User: What is the target?

Advisor: It is MazF from Halobacteria, an mRNA interferase, meaning a protein that cleaves messenger RNA. The sequence may cover only one domain.

User: Here is the target sequence: MSSVSRGDVVWVTFPDPDDIPDEEFENPHPAVVVQNDTRNQRYDTTIVAPLTTSQDSPEEFADVAVPSTSEGVEEDSIAKLGMLSTVSVPGRIMDQSENSDVWKMGELSASKMNEIEARLEVLLGIA

The starting binder is this antibody Fv: VH: EVQLVQSGAEVKKPGASVKVSCKASGYIFRLYPIYWVRQAPGQGLEWIGEIFPYNSETNFNEKFKSRATLTVDTSTSTAYLELSSLRSEDTAVYYCARDVWLDYWGQGTLVTVSS VL: DIQMTQSPSSLSASVGDRVTITCKASQNISTSLAWFQQKPGKAPKGLIYSRSTLFSGVPSRFSGSGSGTDFTLTISSLQPEDFATYYCQQSHSSHWTFGQGTKVEIK

Predicted complex (target, then binder):
Amino acid sequence: MSSVSRGDVVWVTFPDPDDIPDEEFENPHPAVVVQNDTRNQRYDTTIVAPLTTSQDSPEEFADVAVPSTSEGVEEDSIAKLGMLSTVSVPGRIMDQSENSDVWKMGELSASKMNEIEARLEVLLGIA
Amino acid sequence: EVQLVQSGAEVKKPGASVKVSCKASGYIFRLYPIYWVRQAPGQGLEWIGEIFPYNSETNFNEKFKSRATLTVDTSTSTAYLELSSLRSEDTAVYYCARDVWLDYWGQGTLVTVSS
Amino acid sequence: DIQMTQSPSSLSASVGDRVTITCKASQNISTSLAWFQQKPGKAPKGLIYSRSTLFSGVPSRFSGSGSGTDFTLTISSLQPEDFATYYCQQSHSSHWTFGQGTKVEIK
């Protein structure tokens, strides 16, 4: 069974439209994997944050800028850390059209993932 | 409310070093990268490098990599640029700015390199 | 490196005029283009990022368009505070580069 890694940018079929940023109702929708790899390797679920190109009202600290050039996405995006979701990898992240592989678009750099991790610490009340 | 306040103007001789400070306030310092940009008199803007205060990770314009050092002091919310082996063409206003989109800028620090 | 070339290098305009500034990239930069305003003796101020998104507090008379290699900043009705130098900047590559600037002066 295919697995995901922390920092992967993937297409996700969200079960609930409310888990997709309001201005980009599109399913499947791009997202970044934020769950650690020990758990990604052991279980069929992962934790993702959706990516949006809509920037009308960014939430300062819960929104992380993801430039298209260095980060494996087609357009400048925002990782929406206020909208974390736990999803089934085989049920939600696999390409639904023709193959059984993880529907991966690219991956974020280590430095971008460090920014996301710093924001998650504050968002989750750890620091 | 977000502010980046830089140290004052410097006059240096060729071959010396300069250290410019950038004190941040109004936000959680460790969460946002700090970028350094300079502008020579009558010229455009030139990117020097960046530092992420959370872990001190840096990235540099190759032109400056051998001479520039970026550091932070998270206890004082201050970023530093040190540029060594100064030449007259290093005369410029040096700016710090916040985040990949450069949403807030310091007021600039004039560094003059002359004999 | 990606070269950013602005046109014109300067222009004269009156209050109320529609002003258009162009920026051309030497290679495709998708939508990773920002615009900055700088007044004499001041730091640059962000106007637009990601080609068309206004920074917070920037008046709606400013707009950005384009993609790929050809980008435009438009000021729909020039105001006295808009006389400044404008710079484009690409963030597509890890080596950021700026345009040479366009000075907008009072006619």

Where does it sit?

Advisor: Its heavy chain faces a target helix running through Ser111, Glu115, Arg119 and Val122, along with nearby Phe61. Its light chain meets target loops around Ser68 and Asp76. Numbering is sequential along each chain, with no antibody scheme applied. Every structure and outcome here is computed, and none is measured. Each mutant is compared with the baseline, the best design so far.

User: What happens with heavy Arg30 to Ser?

Advisor: Predicted affinity is much lower. This CDR-H1 arginine only grazes target Val122 and Ala127, yet the serine mutant cannot be placed reliably on the target. Such light contact does not explain the loss, though arginine's charge or its influence on the loop may matter.

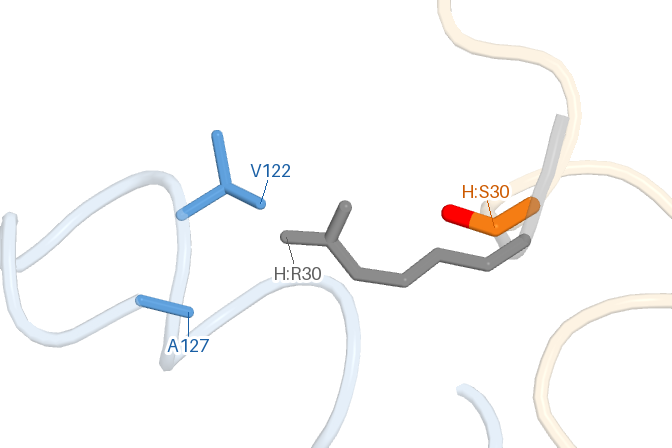
Heavy Arg30 to Ser near target Val122 and Ala127, with the old side chain gray, the new one orange and target residues blue. Throughout, dashed lines are the polar contacts of just the one model drawn; some don't hold up in repeat predictions, and the text doesn't count them.

User: And heavy Val100 to Ile with light Trp96 to Phe?

Advisor: The pair is predicted to destabilize the complex severely. Heavy Val100, in CDR-H3, rests against target Pro67, while light Trp96, in CDR-L3, has no consistent target contact. No dependable binding position emerges for the mutant. Isoleucine's extra carbon might crowd the proline, but the two effects cannot be separated.

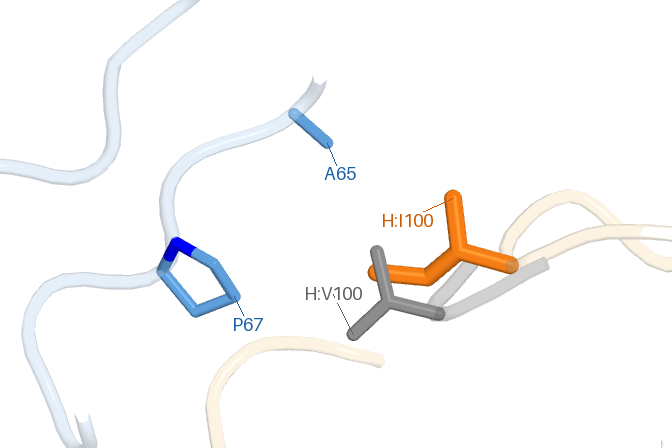
Heavy Val100 to Ile, with target Ala65 and Pro67.

User: How does heavy Tyr54 to Met fare?

Advisor: Predicted binding is sharply reduced. This CDR-H2 tyrosine lies against target Ala118 and Glu121 and hydrogen-bonds to the glutamate. With methionine, the arrangement of the complex becomes uncertain. A flexible side chain probably cannot replace a broad, rigid ring on this helix.

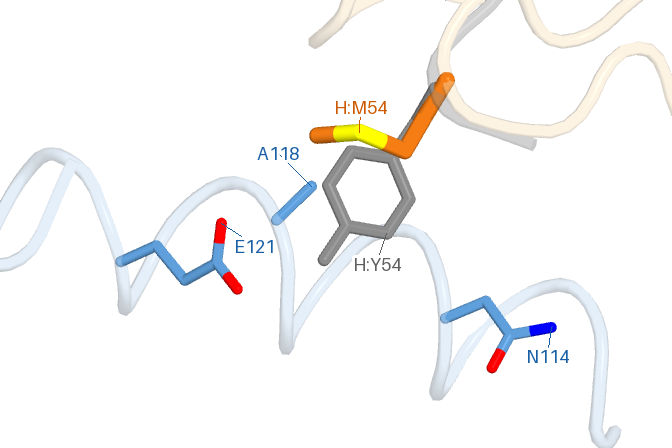
Heavy Tyr54 to Met, with target Asn114, Ala118 and Glu121.

User: What about heavy Phe52 to Ile with light Ser30 to Ala?

Advisor: Together they give much lower predicted affinity. Heavy Phe52 covers target Asn114 and Glu115, and light Ser30 hydrogen-bonds to the backbone of target Glu74. The mutant gives up both a flat ring and a hydroxyl, and has no reliable placement. Either loss could be responsible.

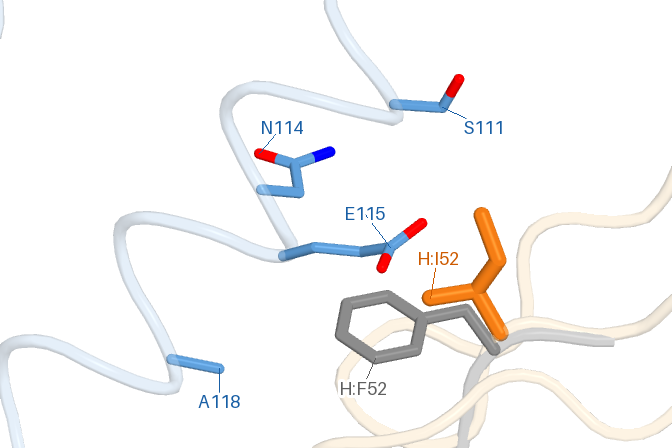
Heavy Phe52 to Ile, laid onto the baseline's pose, with target Ser111, Asn114, Glu115 and Ala118.

User: What does heavy Leu31 to Asp do?

Advisor: It is predicted to destabilize the complex greatly. The CDR-H1 leucine nestles among target Phe61, Ala118, Arg119 and Val122, and its backbone hydrogen-bonds to Arg119. The mutant's position is unresolved. Aspartate might seem a natural partner for arginine, but burying its charge in this largely nonpolar patch is probably costly.

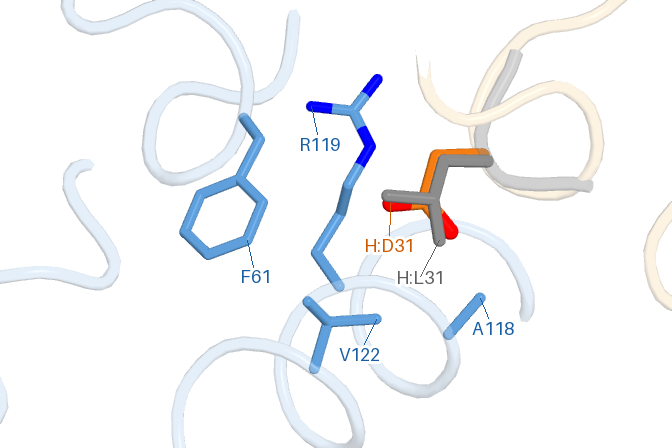
Heavy Leu31 to Asp, laid onto the baseline's pose, with target Phe61, Ala118, Arg119 and Val122.

User: And heavy Pro33 to Tyr?

Advisor: Predicted binding is improved, and this mutant becomes the baseline. Both proline and tyrosine press against target Glu115 from CDR-H1, while heavy Phe52 loses its contact with target Asn114. The contacts alone do not explain the gain. The larger ring may cover the glutamate more fully, or removing proline may let the loop settle differently.

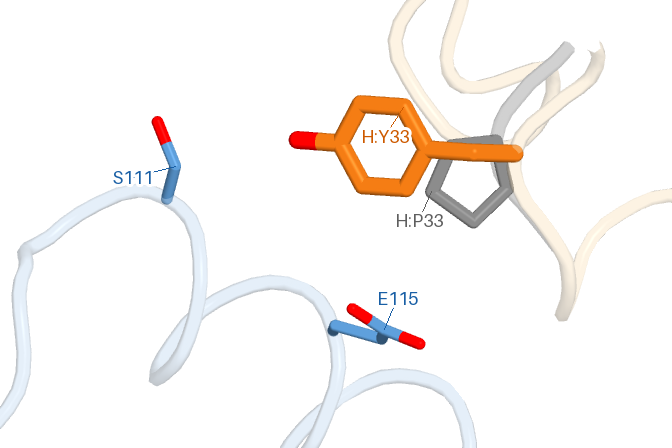
Heavy Pro33 to Tyr, with target Ser111 and Glu115.

User: Next door, what about heavy Tyr32 to Ala?

Advisor: Predicted affinity is far lower. In the current baseline, this tyrosine leans on target Phe61 and Arg119 and hydrogen-bonds to the Phe61 backbone. Alanine's methyl group can supply neither the ring surface nor the hydroxyl, which likely explains why the mutant has no clear binding position.

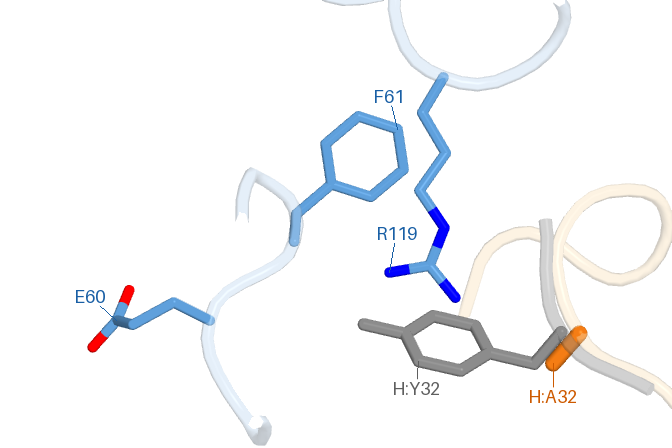
Heavy Tyr32 to Ala, with target Glu60, Phe61 and Arg119.

User: How about heavy Arg98 to Tyr with light Ser50 to Ile?

Advisor: Predicted binding is greatly reduced. Heavy Arg98, at the base of CDR-H3, has no lasting target contact. Light Ser50, in CDR-L2, touches and hydrogen-bonds to target Asp76. The mutant cannot be positioned with confidence. Isoleucine would put nonpolar bulk beside a carboxylate, but losing the arginine could also disturb the heavy loop, so the cause stays open.

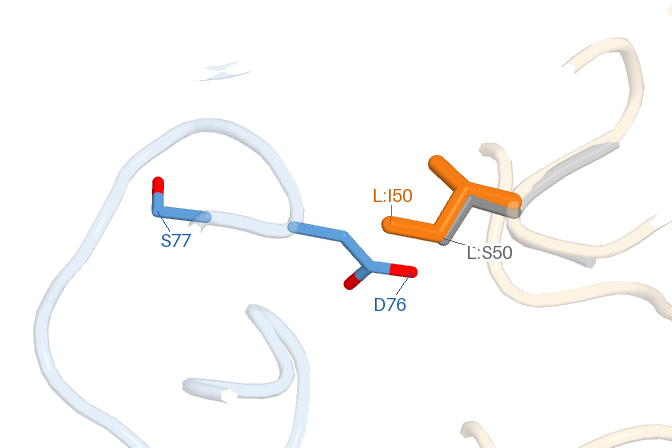
Light Ser50 to Ile, laid onto the baseline's pose, with target Asp76 and Ser77.

User: What if the change is heavy Tyr32 to Arg?

Advisor: This is predicted to destabilize the complex strongly. The tyrosine's fit against target Phe61 and Arg119 gives way to an uncertain placement. Arginine is long and can donate hydrogen bonds, but would bring positive charge near target Arg119. Taken with the alanine mutant, this suggests that tyrosine's shape and chemistry matter more than size alone.

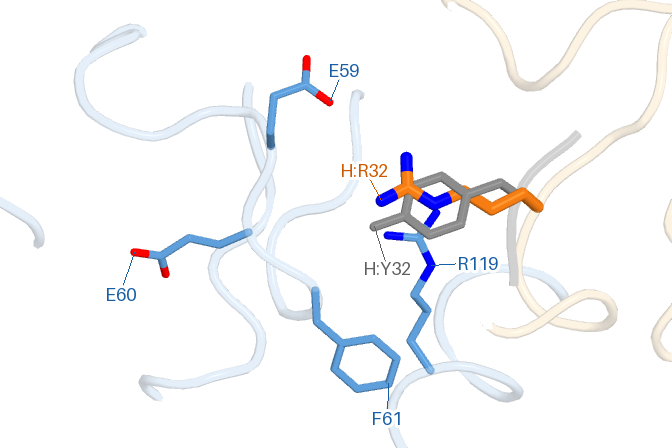
Heavy Tyr32 to Arg, with target Glu59, Glu60, Phe61 and Arg119.

User: What comes of heavy Tyr54 to Trp with heavy Glu57 to Asp?

Advisor: Predicted affinity is higher, and both changes enter the baseline. Heavy Tyr54 touches target Ala118 and hydrogen-bonds to Glu121. Tryptophan gives up that bond but spreads across target Ala118, Glu121 and Val122. Heavy Glu57 hydrogen-bonds to target Ser111, whereas the shorter aspartate only brushes target Asn114. Heavy Ile28 also gains contact with target Phe61.

Wider aromatic coverage is a plausible reason, and fits the methionine result, but neither change can be credited alone.

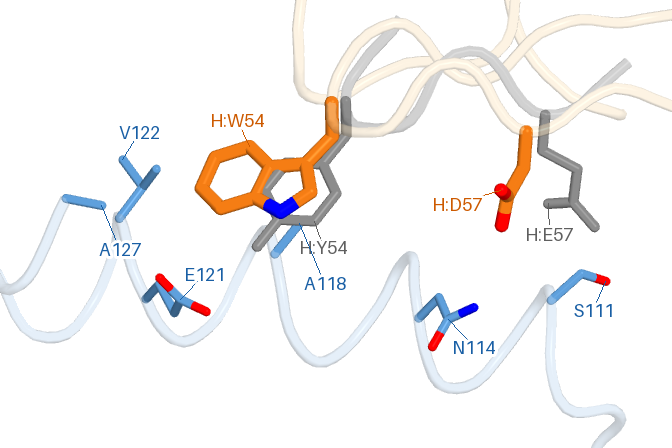
Heavy Tyr54 to Trp and heavy Glu57 to Asp, with target Ser111, Asn114, Ala118, Glu121, Val122 and Ala127.

User: And heavy Phe52 to Ile with light Ser32 to Asn?

Advisor: Predicted binding is heavily reduced. Heavy Phe52 now lies on target Glu115 and Ala118. Light Ser32, in CDR-L1, hydrogen-bonds to target Asp76 and to both the side chain and backbone of target Ser68. No trustworthy arrangement is found for the mutant. Both mutants containing heavy Ile52 fare badly, but each has a second change that could account for it.

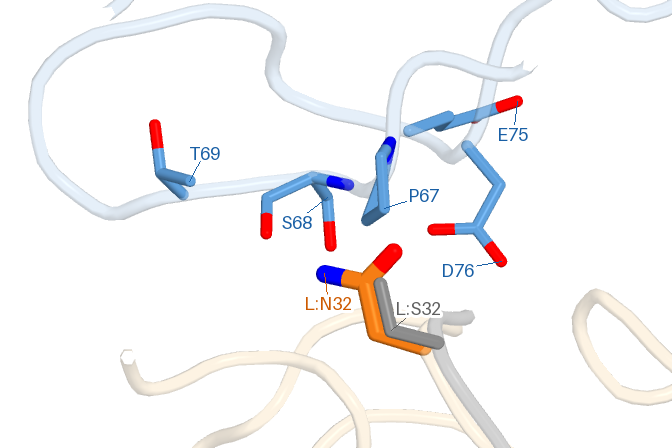
Light Ser32 to Asn, laid onto the baseline's pose, with target Pro67, Ser68, Thr69, Glu75 and Asp76.

User: What does light Trp96 to Leu do?

Advisor: It is predicted to stabilize the complex, so it joins the baseline. Neither side chain touches the target consistently, but light Thr31 gains contact with target Glu75, and light Ser91 with target Pro67. The effect seems indirect: this position usually lies where the heavy and light domains meet, and leucine may let nearby loops shift. Tryptophan is evidently dispensable here, though that does not reveal which change hurt the earlier mutant with light Phe96.

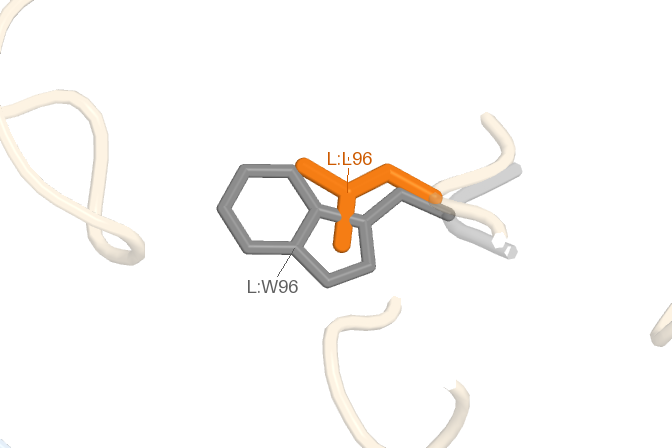
Light Trp96 to Leu, with no target residue close enough to be drawn.

User: How does light Ser91 to Gly fare?

Advisor: Predicted affinity is much lower. The CDR-L3 serine sits against target Pro67, whereas glycine only skims target Pro67 and Ser68. Heavy Tyr32 loses its packing on target Phe61, and heavy Trp101 trades target Ala65 and Ile78 for Pro67. Heavy Tyr33 gains a hydrogen bond to the target Ser111 backbone, and heavy Phe52 regains target Asn114, but these apparently do not compensate. Removing the side chain may loosen the loop and shift the wider fit.

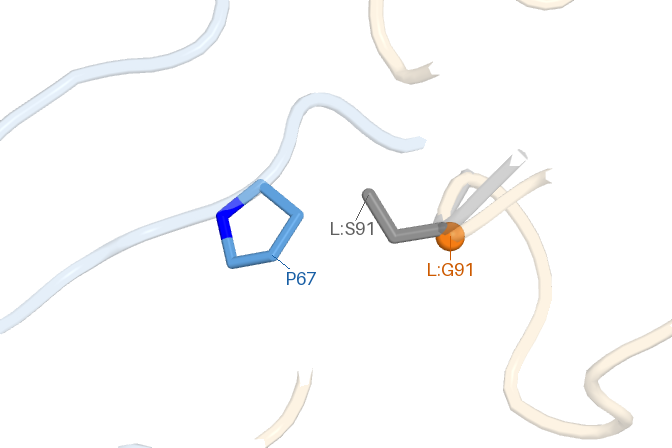
Light Ser91 to Gly, with target Pro67.

User: And light Ser32 to Asn alone?

Advisor: Predicted binding is greatly reduced. Serine's hydrogen bonds to target Ser68 and Asp76 give way to a complex with no well-defined placement. Asparagine is also polar, but its larger amide probably cannot fit where the hydroxyl does. This change could therefore explain the result of its earlier pairing with heavy Ile52.

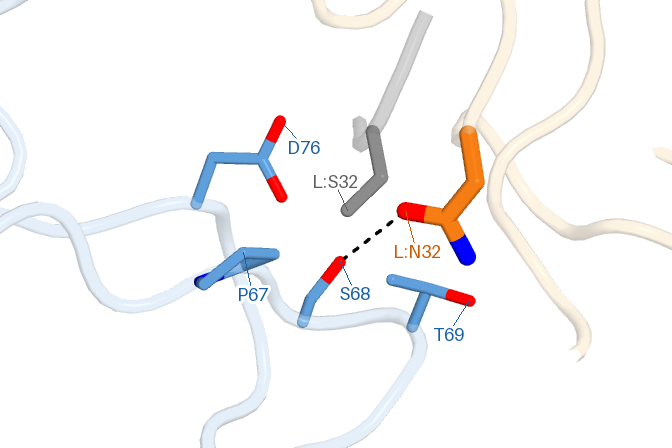
Light Ser32 to Asn, with target Pro67, Ser68, Thr69 and Asp76.

User: Which design is best overall?

Advisor: The one combining heavy Pro33 to Tyr, heavy Tyr54 to Trp, heavy Glu57 to Asp and light Trp96 to Leu. Its predicted affinity is far higher than the starting design's, and its interface is modelled with confidence.

Its sequence is: VH: EVQLVQSGAEVKKPGASVKVSCKASGYIFRLYYIYWVRQAPGQGLEWIGEIFPWNSDTNFNEKFKSRATLTVDTSTSTAYLELSSLRSEDTAVYYCARDVWLDYWGQGTLVTVSS VL: DIQMTQSPSSLSASVGDRVTITCKASQNISTSLAWFQQKPGKAPKGLIYSRSTLFSGVPSRFSGSGSGTDFTLTISSLQPEDFATYYCQQSHSSHLTFGQGTKVEIK

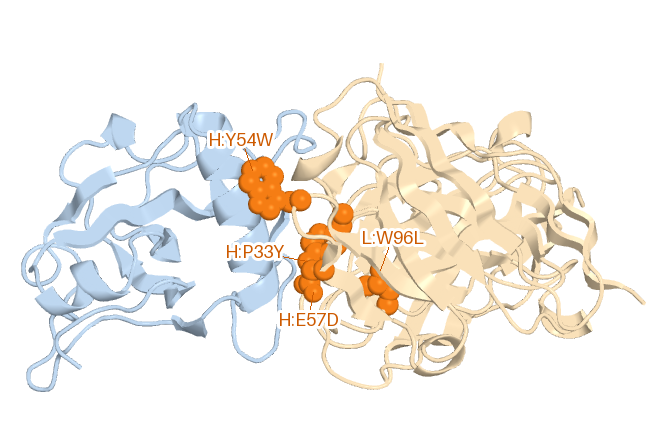
The whole final complex, with the target pale blue, the binder pale orange and side chains that differ from the start as orange spheres.

User: What does this target want from a binder?

Advisor: Along the target helix and Phe61, the predictions favor nonpolar and aromatic surfaces: leucine at heavy 31, tyrosines at heavy 32 and 33, and a large ring at heavy 54, where tryptophan comes paired with heavy Asp57. Heavy Phe52, Val100 and Trp101 add packing, though none is tested alone.

At the target loops, they favor small side chains: light Ser32 between target Ser68 and Asp76, and light Ser91 against target Pro67. Light Ser30 and Ser50 also supply hydrogen bonds, with their individual worth unresolved. Away from close contact, arginine is preferred to serine at heavy 30, and leucine to tryptophan at light 96.

They argue against burying a charge at heavy 31, losing the rings at heavy 32 or 54, enlarging light Ser32, or stripping light Ser91 to glycine.